A helical tryptophan stands out in the site considered here on a MaoC family dehydratase from an unclassified Sphingobium. The site extends from the helices around it across a largely nonpolar set of strands to a charged loop.

Target sequence: MAGNDIVYFEDIAIGDRFDFGPLTLSREESIAFAAEFDPQPFHLTDEAAAQTHFGAIAASGWHTTALFMKMFVAAMQKEPGRQAASLGAIGVDELRWLRPVRPGDTLRGTNEVIEKTASKTRPEMGIVRNKVTIYNQDHKPVLTMIPIAMWRTRPV

Starting minibinder, 87 residues: SPPSSRRRFIFFFVNLNDANAVDVDDWVDVAAEVFDDDGLDDDFLDALREALRRELARARRRPGSFFRFFPVTSGGRTVTVVLIAFS

This is the structural model for those sequences.
Amino acid sequence: MAGNDIVYFEDIAIGDRFDFGPLTLSREESIAFAAEFDPQPFHLTDEAAAQTHFGAIAASGWHTTALFMKMFVAAMQKEPGRQAASLGAIGVDELRWLRPVRPGDTLRGTNEVIEKTASKTRPEMGIVRNKVTIYNQDHKPVLTMIPIAMWRTRPV
Amino acid sequence: SPPSSRRRFIFFFVNLNDANAVDVDDWVDVAAEVFDDDGLDDDFLDALREALRRELARARRRPGSFFRFFPVTSGGRTVTVVLIAFS
């Protein structure tokens, strides 16, 4: 029975995909994040943003990137009794912020496995690259990236 | 000569609800393997381990999301770590 409810590195296939979200970004959360971590005026006030090419207040791209993890965790928790042997991600490749995210936007997205490699250094772990795309409520992509995830291999 | 492009950021996405998921030594060893072309020497990796242990301890003491940017510097090399932890 041990391991029947756990998804290990060996259980992952290239092309595996799942959806995450929705999540609505509040104005208060957007401003609070930016005030601490990306305090450019166009993330903080309507007046400053109106003076820029954004035209209206925009969320920090770093905030959108962090919200991926929140949505990812929530999606994993929708399967009670089934547990991923995921250890998180150790980096991202090809991060692109494609479109402004506005306070009040609703985000959702997809995660697709595009590469898997057993770790040479830690044979009890595998490395999985995932293509992530996040969309807004109008189905327009706002972010793409390739998180580099670590997964446990099945115990022998 | 060093590669023409070297990472300035390393991201750690951590689910703190999984108490068995976070082993800093395993993470740093696999990160060194994955980013082998970036010239992360042993002194840098030790500094990264120490900083990650410190920041993860802080994250575990706080309910909810934990987001931090922190530098790790060794031998003239600085990498900004983006730690995103969720509990």

All structures and outcomes below are computed, and none comes from a binding experiment. In the starting model, the binder's first strand pairs with the target backbone at A89 and G91 and lays aromatic side chains against target W62. Each design mutates the baseline, the best binder so far, and mutations are carried forward only when the baseline is replaced.

## Design 1: V34A

V34, in the binder's first helix, rests against target I90, I127 and I148. With alanine in its place, predicted affinity falls. No reliable pose emerges, but the missing methyl groups plausibly leave this hydrophobic patch underfilled.

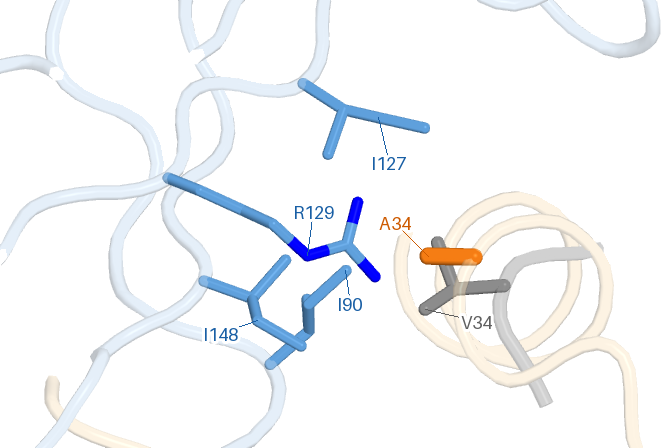
V34A, with the old side chain gray, the new one orange, and target I90, I127, R129 and I148 blue. Throughout, dashed lines are the polar contacts of just the one model drawn; the discussion ignores those that don't recur across predictions.

## Design 2: I10F/F66Y

I10, in the binder's first strand, only grazes target I90, while binder loop residue F66 has no stable partner. Predicted affinity rises with both mutations, and they enter the baseline. Neither new side chain contacts the target consistently, although binder F35 now reaches target G91. The benefit may be indirect and cannot be assigned to either mutation.

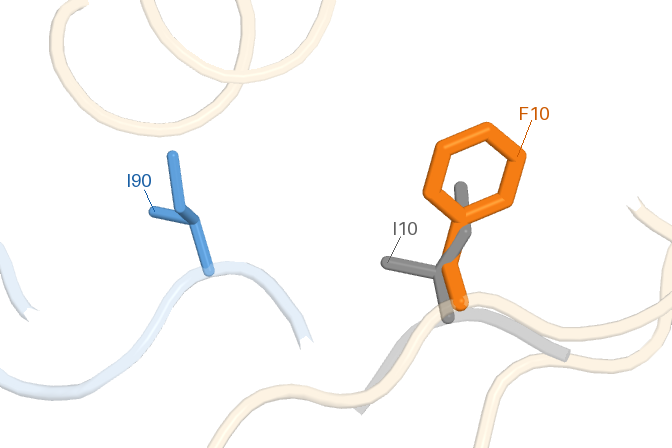
I10F beside target I90.

## Design 3: V34D

Aspartate replaces the valine that meets target I90, I127 and I148. Predicted affinity falls sharply, and the binder cannot be placed with confidence. Burying a carboxylate among isoleucines would probably strip its water with little compensation.

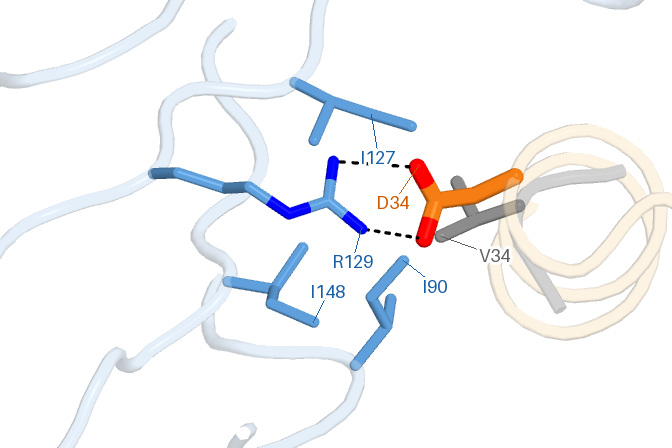
V34D with target I90, I127, R129 and I148.

## Design 4: G64D

G64 lies in a binder loop without lasting target contact. Aspartate here raises predicted affinity and is retained. It finds no partner either, though binder F86 gains contact with target M69. A less flexible loop is one possible explanation.

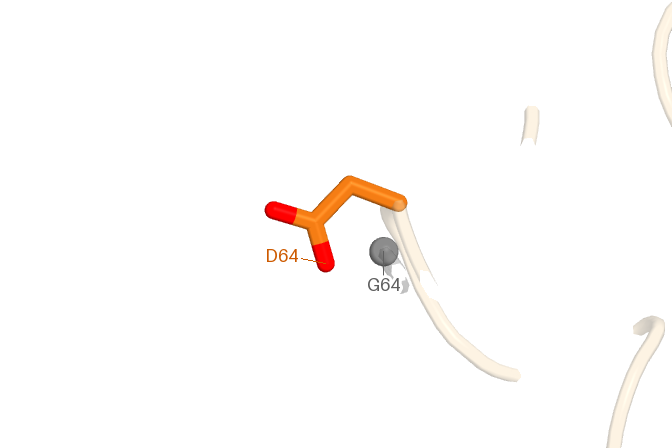
G64D, with no target residue close enough to draw.

## Design 5: F13Q

Binder F13, on the first strand, nestles among target F68, M69, A89, V92 and M145, and its backbone hydrogen-bonds to that of A89. Glutamine brings a large fall in predicted affinity. It merely brushes the surface, and the pose shifts: binder F11 loses its backbone bond to target G91, binder F9 pairs with target V92, and binder R8 replaces R7 opposite target D93. The ring apparently anchors the strand in position.

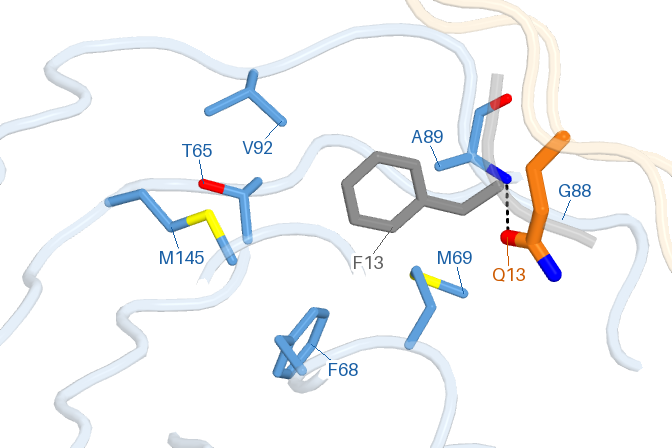
F13Q among target F68, M69, A89, V92 and M145.

## Design 6: R58E

This mutation reverses a charge in the binder's second helix, at a position with no persistent target contact. Predicted affinity rises, so E58 joins the baseline. The glutamate also stays unengaged, and the contacts do not explain the gain.

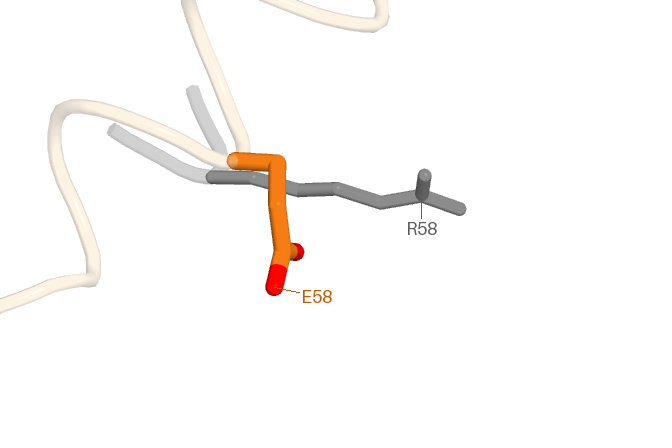
R58E, with no target residue within drawing range.

## Design 7: V34L

Leucine lengthens the side chain facing target I90, I127 and I148 while keeping it nonpolar. Predicted affinity falls steeply. L34 retains I90 and I127 but loses I148, and binder A31 and F35 withdraw from target I90 and G91, respectively. Together with alanine and aspartate, this suggests that valine's shape matters as well as its hydrophobicity.

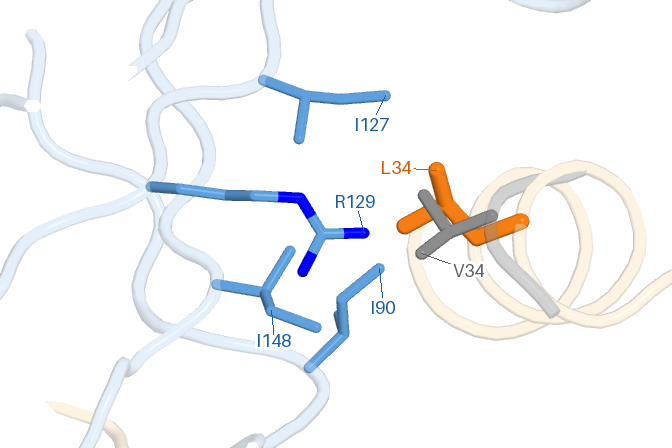
V34L facing target I90, I127, R129 and I148.

## Design 8: V30A

A helical turn earlier, binder V30 touches target I90, R122, I127 and M150. Trimming it to alanine makes predicted affinity fall markedly. Only the M150 contact survives, and binder A31 loses target I90. Valine's branches probably fill the space between this helix and the target's strands.

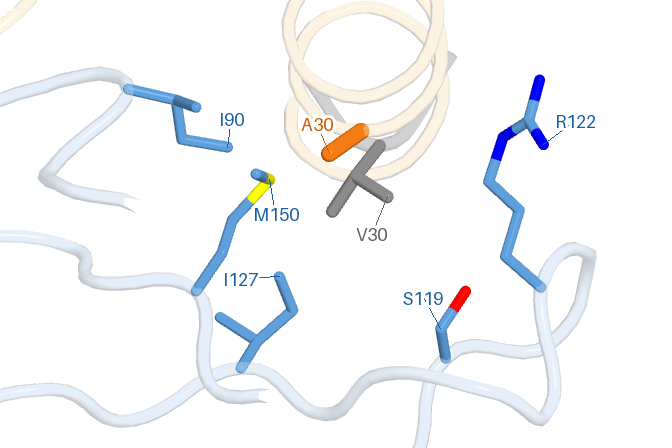
V30A with target I90, R122, I127 and M150.

## Design 9: F12L

F12, on the binder's first strand, leans on target I90. When it becomes leucine, predicted affinity falls. L12 only skims target A89 and I90, and binder W27 loses its hydrogen bond to the backbone of target L87. The broader ring seems to cover I90 better.

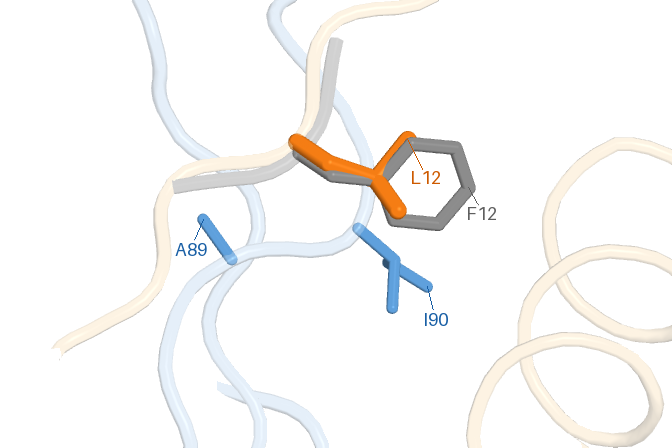
F12L beside target A89 and I90.

## Design 10: V22E

Binder loop residue V22 has no regular target partner. Glutamate lowers predicted affinity without acquiring one. Binder D23 gains a salt bridge to target R152, but binder F9 and F35 lose target W62 and G91, respectively, and binder W27 trades its hydrogen bond to target L87 for packing. These scattered losses may outweigh the new bridge.

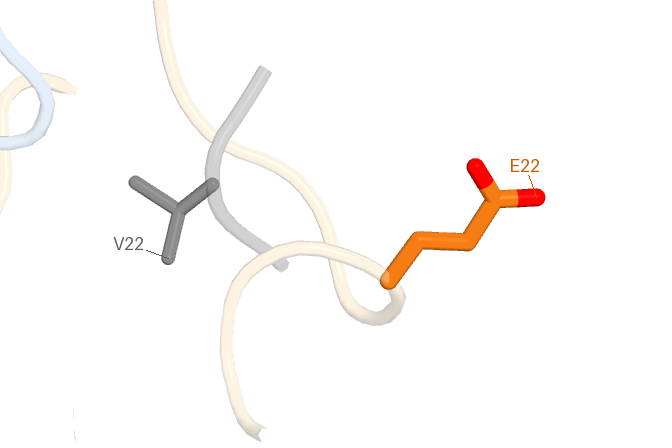
V22E, with the old binder laid onto the new pose and no target residue near enough to draw.

## Design 11: D29S

D29, in the binder's first helix, touches target T121 and forms a salt bridge with target R122. Predicted affinity falls with serine. S29 still contacts and hydrogen-bonds to R122, but a neutral hydroxyl is probably a poorer partner for arginine than a carboxylate.

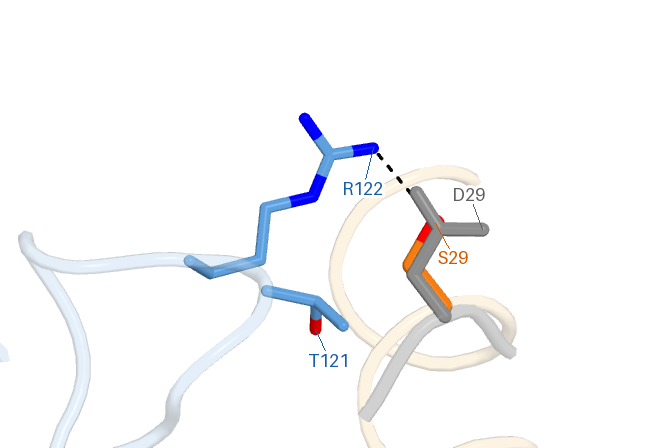
D29S near target T121 and R122.

## Design 12: R7Y

Just before the first strand, binder R7 forms a salt bridge with target D93. Tyrosine causes a large fall in predicted affinity. It holds no stable contact, and although binder W27 now lies against target L87, the lost charge pair likely dominates.

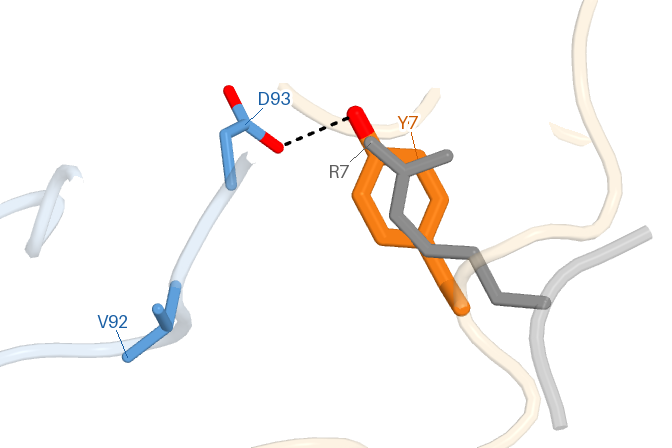
R7Y beside target V92 and D93.

## Design 13: F9D

Aspartate replaces F9, a ring on the binder's first strand that lies against target W62. Predicted affinity falls heavily. D9 leaves the tryptophan, and binder R7, F13 and N15 lose target D93, M145 and V73, respectively. Exchanging aromatic packing for a charge appears to loosen the whole strand.

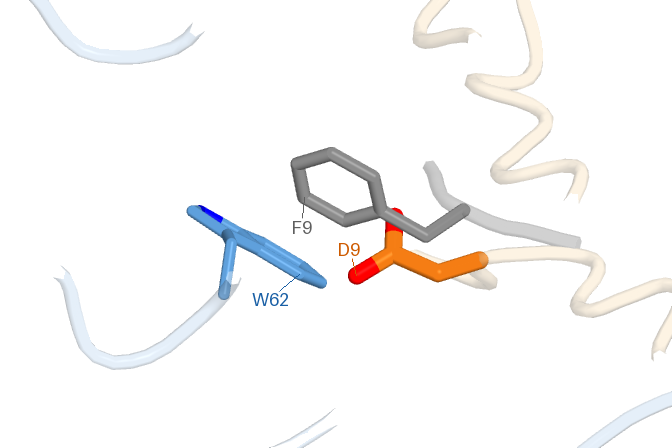
F9D next to target W62.

## Design 14: S65R

S65 sits in a binder loop without sustained target contact. With arginine, predicted affinity rises, and the mutation is carried forward. R65 forms a salt bridge with target E36, while binder Y66 gains a hydrogen bond to target H63. Arginine's length and charge probably let it engage an acid beyond serine's reach.

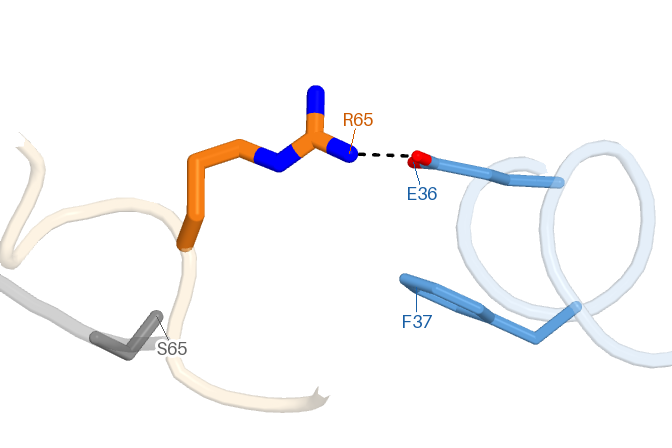
S65R near target E36 and F37, with the old binder laid onto the new pose.

## Design 15: E33L

From the first helix, binder E33 lies against target S119 and K120, hydrogen-bonding to S119, T121 and the backbone of K120 and T121. Predicted affinity falls sharply on substitution with leucine. The resulting pose is too uncertain to interpret, but leucine's inability to accept those hydrogen bonds is a likely cause.

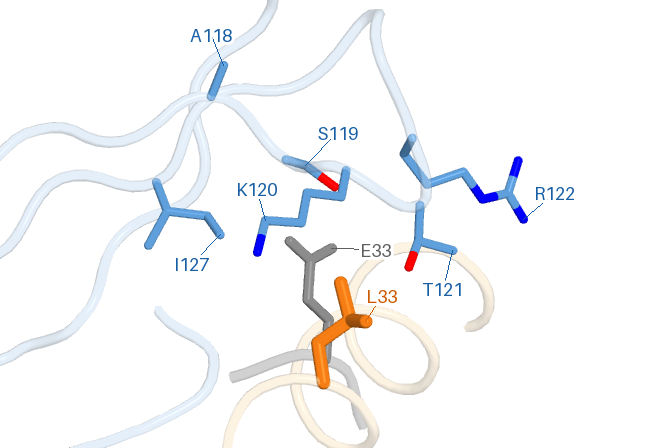
E33L laid onto the earlier pose, with target S119, K120, T121 and R122.

## Design 16: F67Y

This mutation adds a hydroxyl to F67, on the binder's second strand, which sits among target F33, F37, W62 and A66. A large fall in predicted affinity follows. Y67 keeps F33 and F37 but loses W62 and A66, and neighboring contacts rearrange, with binder I84 and F86 leaving target T65 and M69. The nonpolar pocket may have no room for a hydroxyl.

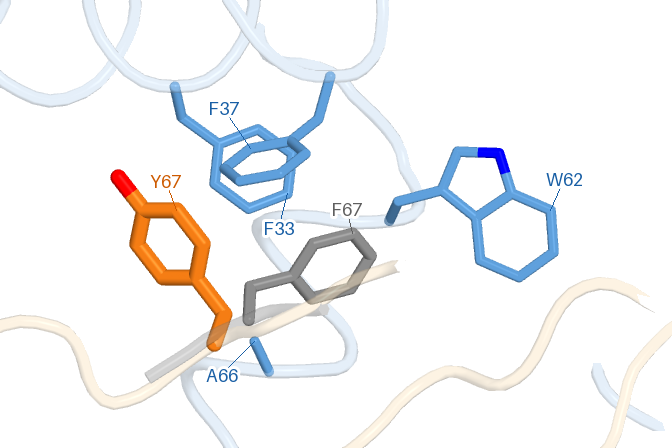
F67Y among target F33, F37, W62 and A66.

## Design 17: V30G/R65P

In the baseline, binder V30 contacts target R122, I127 and M150, and binder R65 pairs with target E36. With glycine and proline in their places, predicted affinity falls steeply. G30 scarcely reaches the target, P65 has no salt bridge, and binder W27 and Y66 lose target M150 and F33. Both mutations plausibly contribute, but their effects cannot be separated.

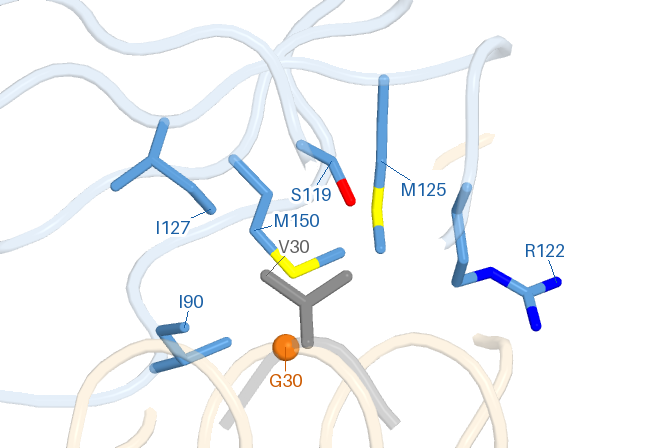
V30G with target I90, R122, M125, I127 and M150.

## What the predictions favor

The best binder is design 14, which carries I10F/R58E/G64D/S65R/F66Y. Its interface is confidently modelled, and its predicted affinity is far above that of the start.

Final sequence: SPPSSRRRFFFFFVNLNDANAVDVDDWVDVAAEVFDDDGLDDDFLDALREALRRELAEARRRPDRYFRFFPVTSGGRTVTVVLIAFS

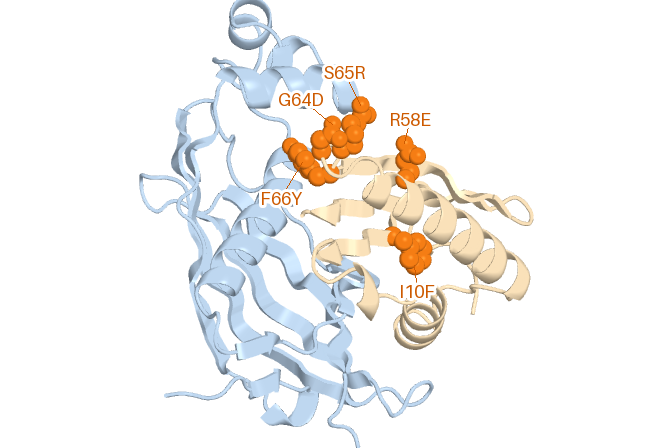
The final complex, with the target pale blue, the binder pale orange and side chains that differ from the start as orange spheres.

The predictions favor an aromatic binder strand paired with the target backbone at A89 and G91. It places F9 and F11 against target W62, F12 over target I90, and F13 beside target F68 and M69. Binder F67 covers the pocket between target F33, F37 and W62, while compact valines at binder positions 30 and 34 suit the nonpolar surface around target I127.

Around this core, the models prefer complementary polar groups: binder R7 and R65 opposite target D93 and E36, binder D29 opposite target R122, and binder E33 hydrogen-bonded to the target's S119 to T121 loop. Acids at binder positions 58 and 64 are also favored, without direct contacts, whereas glutamate at 22 is not. The predictions argue against resizing the valines, putting polar groups into the nonpolar core, or removing the charged partners at its rim.